# Fitting an antibody to a charged site on a Bacillus transposase

Charged side chains are comfortable in water, and a binder that covers them must make up for the water it displaces. That was the problem posed by this site on a Bacillus transposase, where a loop rich in arginine and lysine lay beside an acidic stretch of helix, with a few nonpolar side chains among them. The binder was an antibody Fv made of heavy (HC) and light (LC) variable domains. All structures and binding effects described here were computed predictions, not measurements.

The target, possibly a single domain of the protein: MKNHTRNSKGQLLQTNKKWSHLKQKQSETVSNWLREAYIEKIKVHNRRVKPREHEDVLEKVMSKIYDREIWIPDYEVEKYYKGKINKWYNKHISLEEKNDKKEQI

The starting antibody: VH: QVHLQQSGAELLRPGTSVKMSCKASGYIPTNLQIGWTKQRPGHGLEWIGDIVFLSGLVNYNEKFKGKATLTADKSSSTAYMQFSSLTSEDSAIYYCARLKLFPRGSIVFAYWGQGTSVTVSS VL: DIILTQDELSNPVTSGESVSISCRSSKSLVDDEGVNQLNWFLQRPGQSPQLLIYLASERFSGVSDRFSGSGSGTDFTLEISRVKAEDVGVYYCQQSLDEQYTFGGGTKLEIK

Numbering ran sequentially along each chain rather than following an antibody convention. Antibody residues are marked HC or LC below, and unmarked residues belong to the target. Each trial was compared with the working design, the best one found up to that point.

## HC CDR3 at the nonpolar patch

In trial 1, the replacement HC P103Q was predicted to improve binding, and it entered the working design. Proline had rested against target I93, whereas glutamine only grazed Y89 and I93. The contacts did not explain the gain, although removing proline's ring may have let the loop settle more comfortably.

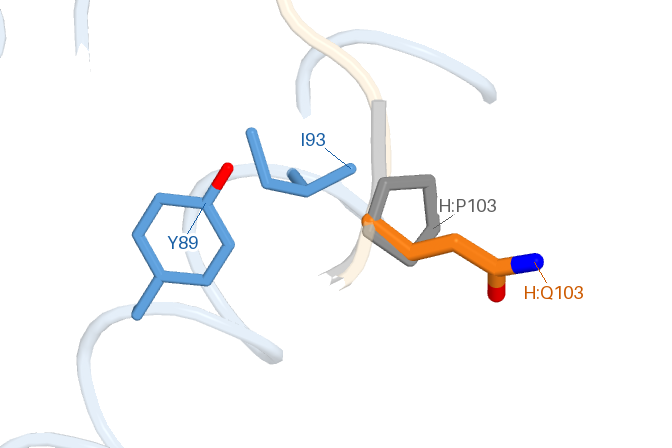
HC P103Q near target Y89 and I93, with the old side chain in gray, the new one in orange and target residues in blue. Only one of the repeated predictions is pictured each time, with dashes for its possible hydrogen bonds; only those that persist from model to model count as bonds in the text.

Trial 2 introduced HC L101F in the same loop. This variant was predicted to bind far more weakly and was dropped. Leucine had nestled against N46, R47, Y89 and I93, bridging the target's loop and helix. With phenylalanine, the antibody could not be placed reliably on the target, which suggested that the space was unsuited to a larger, rigid ring.

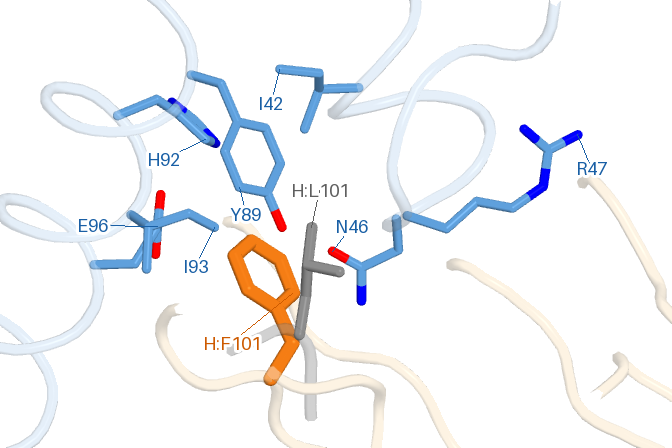
HC L101F among target residues including N46, R47, Y89 and I93.

## The target's basic loop

LC E33W, in CDR1, left predicted binding about the same in trial 3 and was not kept. Glutamate had only brushed R48 in that model, while tryptophan lay against it. Aromatic rings often pair well with arginine, but the extra contact brought no evident benefit here.

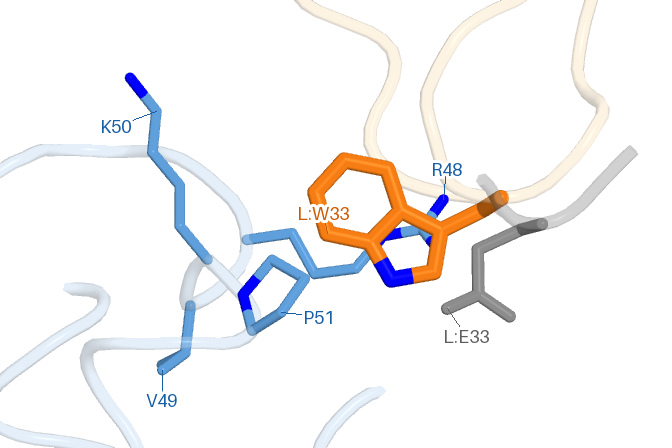
LC E33W beside target R48, V49, K50 and P51.

Trial 4 placed HC S106W in CDR3, with essentially no effect on predicted binding, so serine stayed. Serine had scarcely reached Y89, whereas tryptophan leaned on R47. Elsewhere, HC Q103 gained a backbone hydrogen bond with R48, and LC E99 settled against R47. However, the salt bridges from HC R98 to D100 and from HC K100 to E97 disappeared, as did the backbone hydrogen bond from HC G105 to Y89. Gains on the target's loop apparently offset losses on its helix.

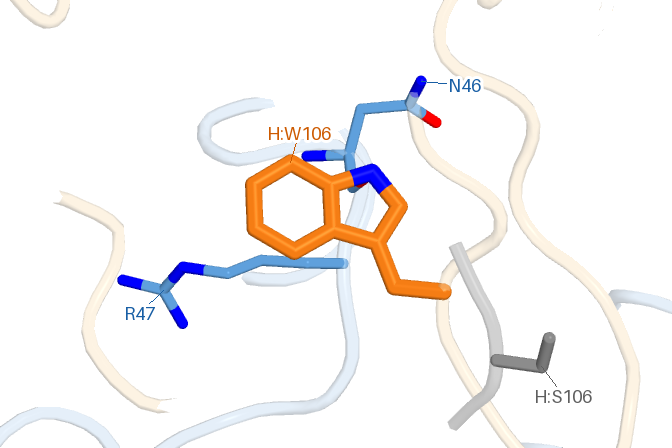
HC S106W with target N46 and R47.

## HC CDR2 at the end of a helix

With HC L57I in trial 5, the antibody was predicted to bind more tightly, and the replacement was carried forward. Leucine had pressed against H45, while isoleucine made only glancing contact with V44 and H45. Farther away, HC Y27 gained a hydrogen bond to E96. Moving the side chain's branch closer to the backbone may therefore have helped by adjusting how the antibody sat.

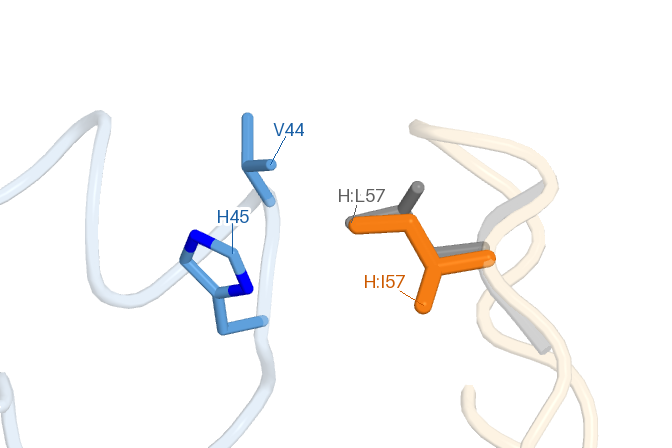
HC L57I next to target V44 and H45.

## HC CDR3 at the acidic helix

Trial 6, HC K100A, was predicted to impair binding severely, and lysine was retained. Its long, positively charged side chain had formed salt bridges with E97 and D100, whereas alanine made no lasting target contact. The interface also shifted: among other changes, HC Y27 lost its hydrogen bond to E96 and HC Q103 gained one to S94. The new contacts seemed a poor substitute for pairing with the helix's negative charges.

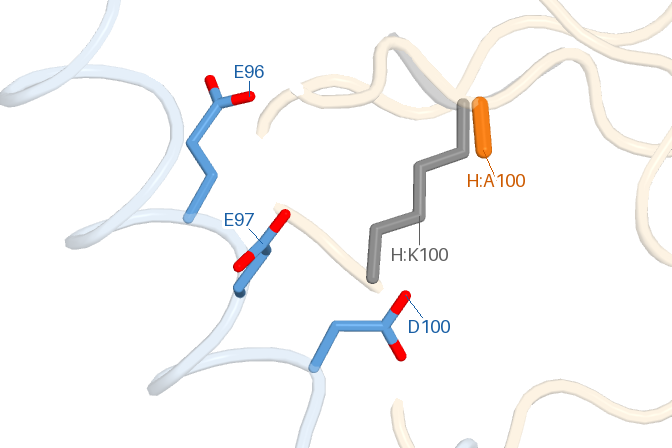
HC K100A opposite target E96, E97 and D100.

## Around the basic loop and beyond the contact surface

Trial 7 combined CDR1 and CDR3 replacements in HC N31G/I107V. The pair was predicted to boost binding, and both joined the working design. Asparagine had touched K43 and N46 and hydrogen-bonded to the latter, while glycine barely reached either. Valine preserved isoleucine's contact with R47. Smaller residues may have eased the fit around the target's loop, but neither replacement could be credited alone.

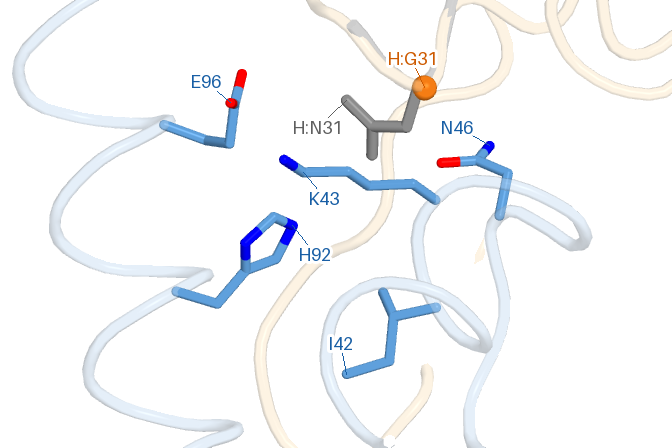
HC N31G near target residues including K43 and N46.

In trial 8, the variant LC V35N/S96N, altered in CDR1 and CDR3, was predicted to bind better and became the working design. Neither position held a steady contact with the target before or after, so direct contacts offered no explanation. An effect on the antibody's own loop shapes was possible, from either asparagine or both.

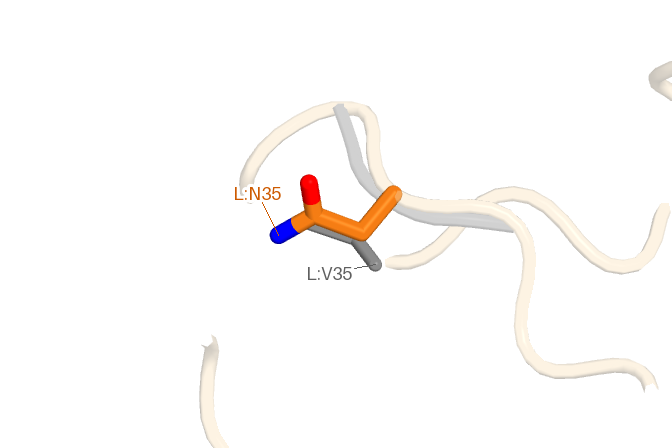
LC V35N, with no target residue close enough to be drawn.

## HC CDR1 at the acidic helix

HC Y27V was predicted to diminish binding in trial 9 and was set aside. Tyrosine had lain along E96, N99 and D100, hydrogen-bonding to E96 and N99. Valine, short and nonpolar, only skimmed D100 and E103. Although HC I28 gained contact with N99, HC Q1 lost its backbone hydrogen bond to D100, and HC T30 and HC L54 lost their packing against K43 and V44, respectively. The disturbance seemed to spread well beyond the replaced residue.

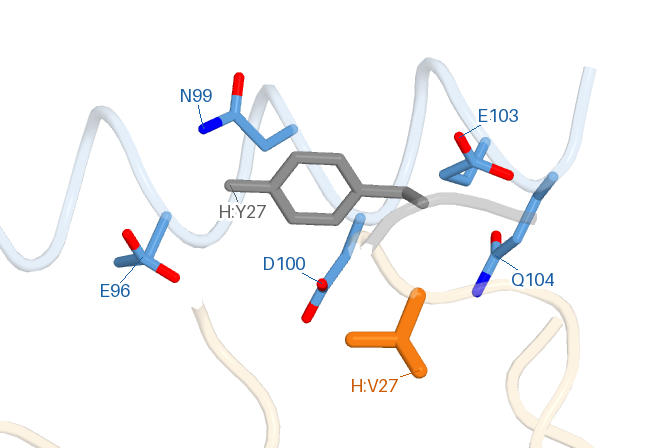
HC Y27V with target E96, N99, D100, E103 and Q104.

Trial 10 tested HC Y27T, which was predicted to bind about as well as the working design, so tyrosine remained. Threonine rested against N99 without reproducing tyrosine's hydrogen bonds. Because threonine resembles valine in size but carries a hydroxyl, the comparison suggested that polarity mattered more than an aromatic ring beside this polar helix.

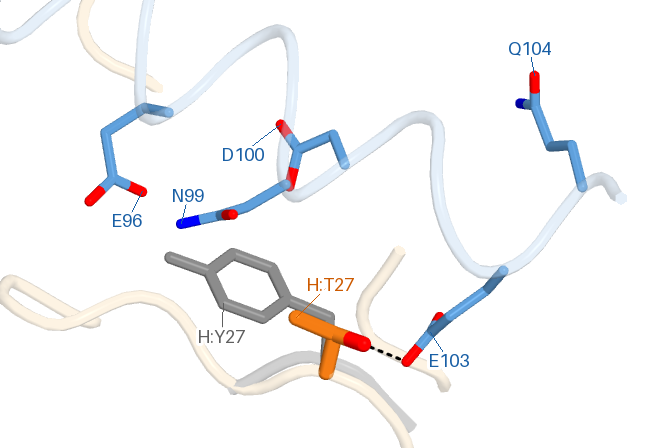
HC Y27T with target E96, N99, D100, E103 and Q104.

## HC CDR3 between loop and helix

In trial 11, HC G105V/V107I was predicted to bind far worse and was discarded. Glycine had made a backbone hydrogen bond to Y89, and HC V107 had contacted R47, but the variant yielded no dependable bound arrangement. Earlier working designs had accommodated HC I107, so suspicion fell on the loss of glycine, which permits tight spaces and backbone angles that valine does not. That replacement was never tested alone, however.

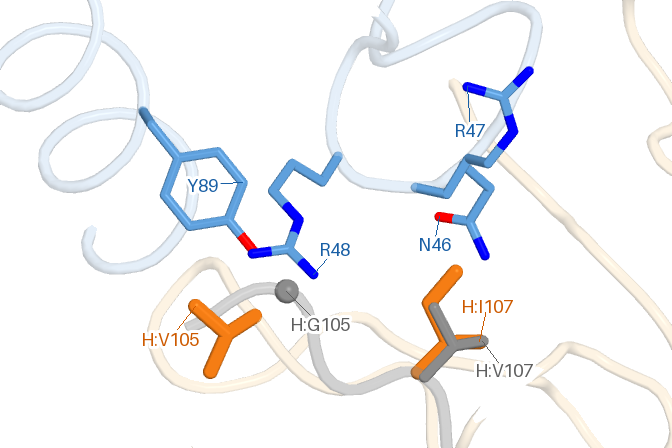
HC G105V/V107I laid onto the earlier design's pose, with target N46, R47, R48 and Y89.

## The CDR1 loops and their basic partners

Predicted binding held steady with HC T30N in trial 12, and the replacement was not adopted. Asparagine lay against K43 as threonine had, so one small polar side chain appeared to serve as well as the other.

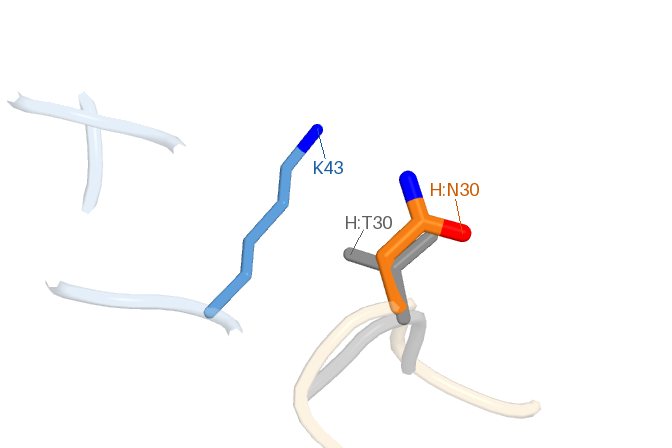
HC T30N beside target K43.

Trial 13, LC E33N, made little difference to predicted binding and was not retained. In the working design, glutamate by then formed a salt bridge with R48, which the neutral asparagine hardly touched. The bridge was probably worth little, as often happens when water competes for both charges.

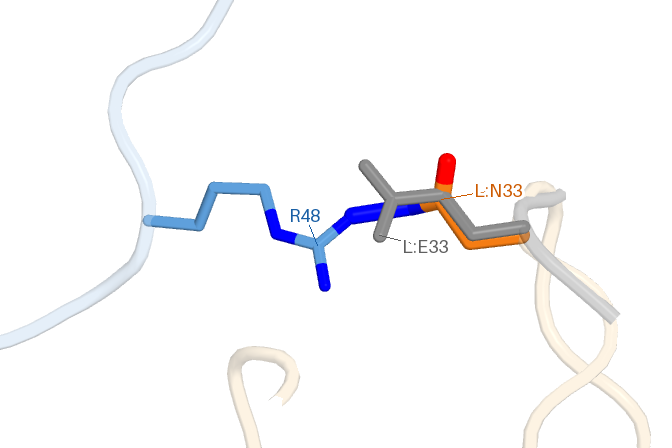
LC E33N beside target R48.

Trial 14 joined HC T30L/LC E33P, and binding was predicted to be roughly unchanged, so neither was kept. Leucine maintained threonine's contact with K43, while proline gave up the salt bridge to R48 and found no stable partner. Both positions seemed tolerant, although opposing effects could have cancelled.

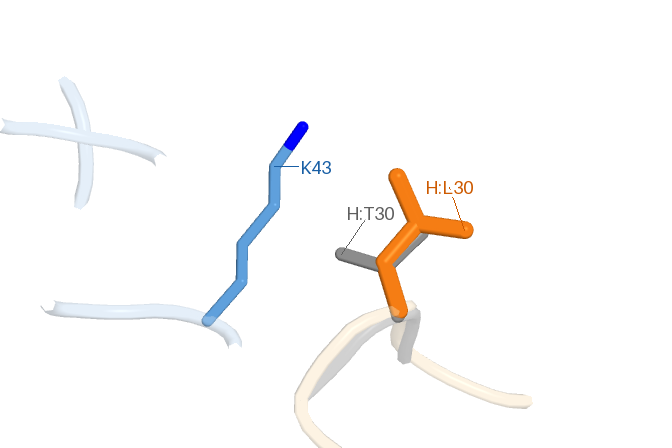
HC T30L beside target K43.

With LC E33D in trial 15, predicted binding stayed level, and glutamate remained. The shorter aspartate still formed a salt bridge with R48, and HC Y27 picked up a contact with Q104. Keeping the negative charge thus appeared to make no more difference than removing it.

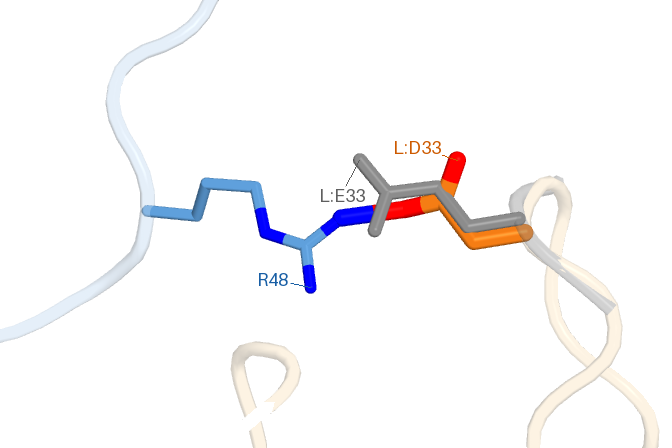
LC E33D beside target R48.

## HC CDR1 and CDR3 across the helices

Trial 16 introduced HC T30W/Q103L, a variant that was predicted to bind more weakly and was not carried forward. Tryptophan contacted K43 as threonine had. Leucine packed against N90 and I93, where glutamine had only brushed Y89 and I93. These contacts did not account for the loss. Tryptophan's bulk or the removal of glutamine's polar group could have been responsible, but the trial did not separate them.

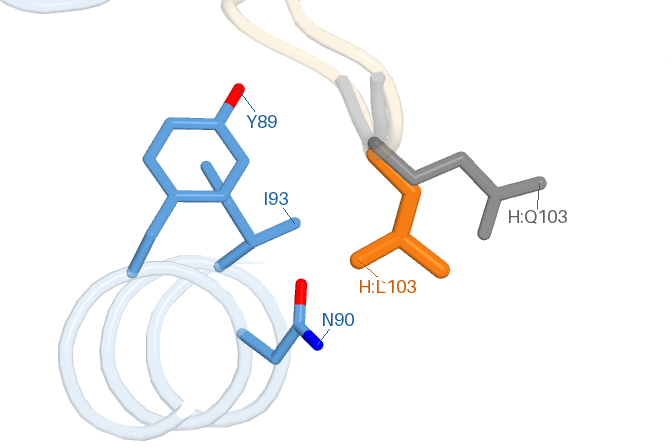
HC Q103L near target Y89, N90 and I93.

## The whole interface

The best design overall emerged from trial 8 and carried HC N31G/L57I/P103Q/I107V and LC V35N/S96N. It was predicted to bind far more tightly than the starting antibody, and its interface was modelled with confidence.

Its sequence: VH: QVHLQQSGAELLRPGTSVKMSCKASGYIPTGLQIGWTKQRPGHGLEWIGDIVFLSGIVNYNEKFKGKATLTADKSSSTAYMQFSSLTSEDSAIYYCARLKLFQRGSVVFAYWGQGTSVTVSS VL: DIILTQDELSNPVTSGESVSISCRSSKSLVDDEGNNQLNWFLQRPGQSPQLLIYLASERFSGVSDRFSGSGSGTDFTLEISRVKAEDVGVYYCQQNLDEQYTFGGGTKLEIK

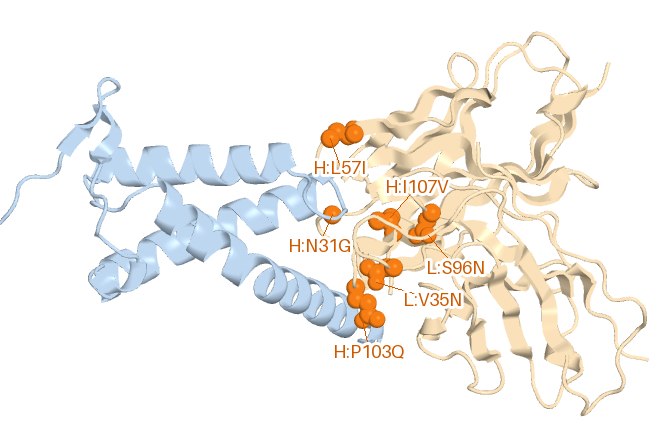
The whole final complex, with the target in pale blue, the antibody in pale orange and side chains that differ from the start as orange spheres.

The predictions favored positive side chains facing the acidic helix. HC K100 paired with E97 and D100, and HC R98, which was never varied, paired with E96 and D100. Nearby, HC position 27 did better with hydroxyl-bearing tyrosine or threonine than with valine. Between the target's loop and helix, the favored arrangement had an aliphatic HC L101 against N46, R47, Y89 and I93, with the backbones of HC F102 and HC G105 hydrogen-bonding to Y89.

Other modelled contacts went untested. HC Q33 hydrogen-bonded to N46, HC V52, HC L54 and HC S55 gathered around V44, and the acidic LC E99 paired with R47 and K50. By contrast, HC position 30 and LC position 33 were varied repeatedly and accepted diverse side chains without a predicted gain.

Overall, the predictions favored modest adjustments around the main contacts, often at positions that touched the target lightly or not at all. They argued against removing the charge of HC K100, putting a ring in place of HC L101 and, less certainly, adding a bulky side chain at HC G105. Adding tryptophan for extra contact with the basic loop brought no predicted reward.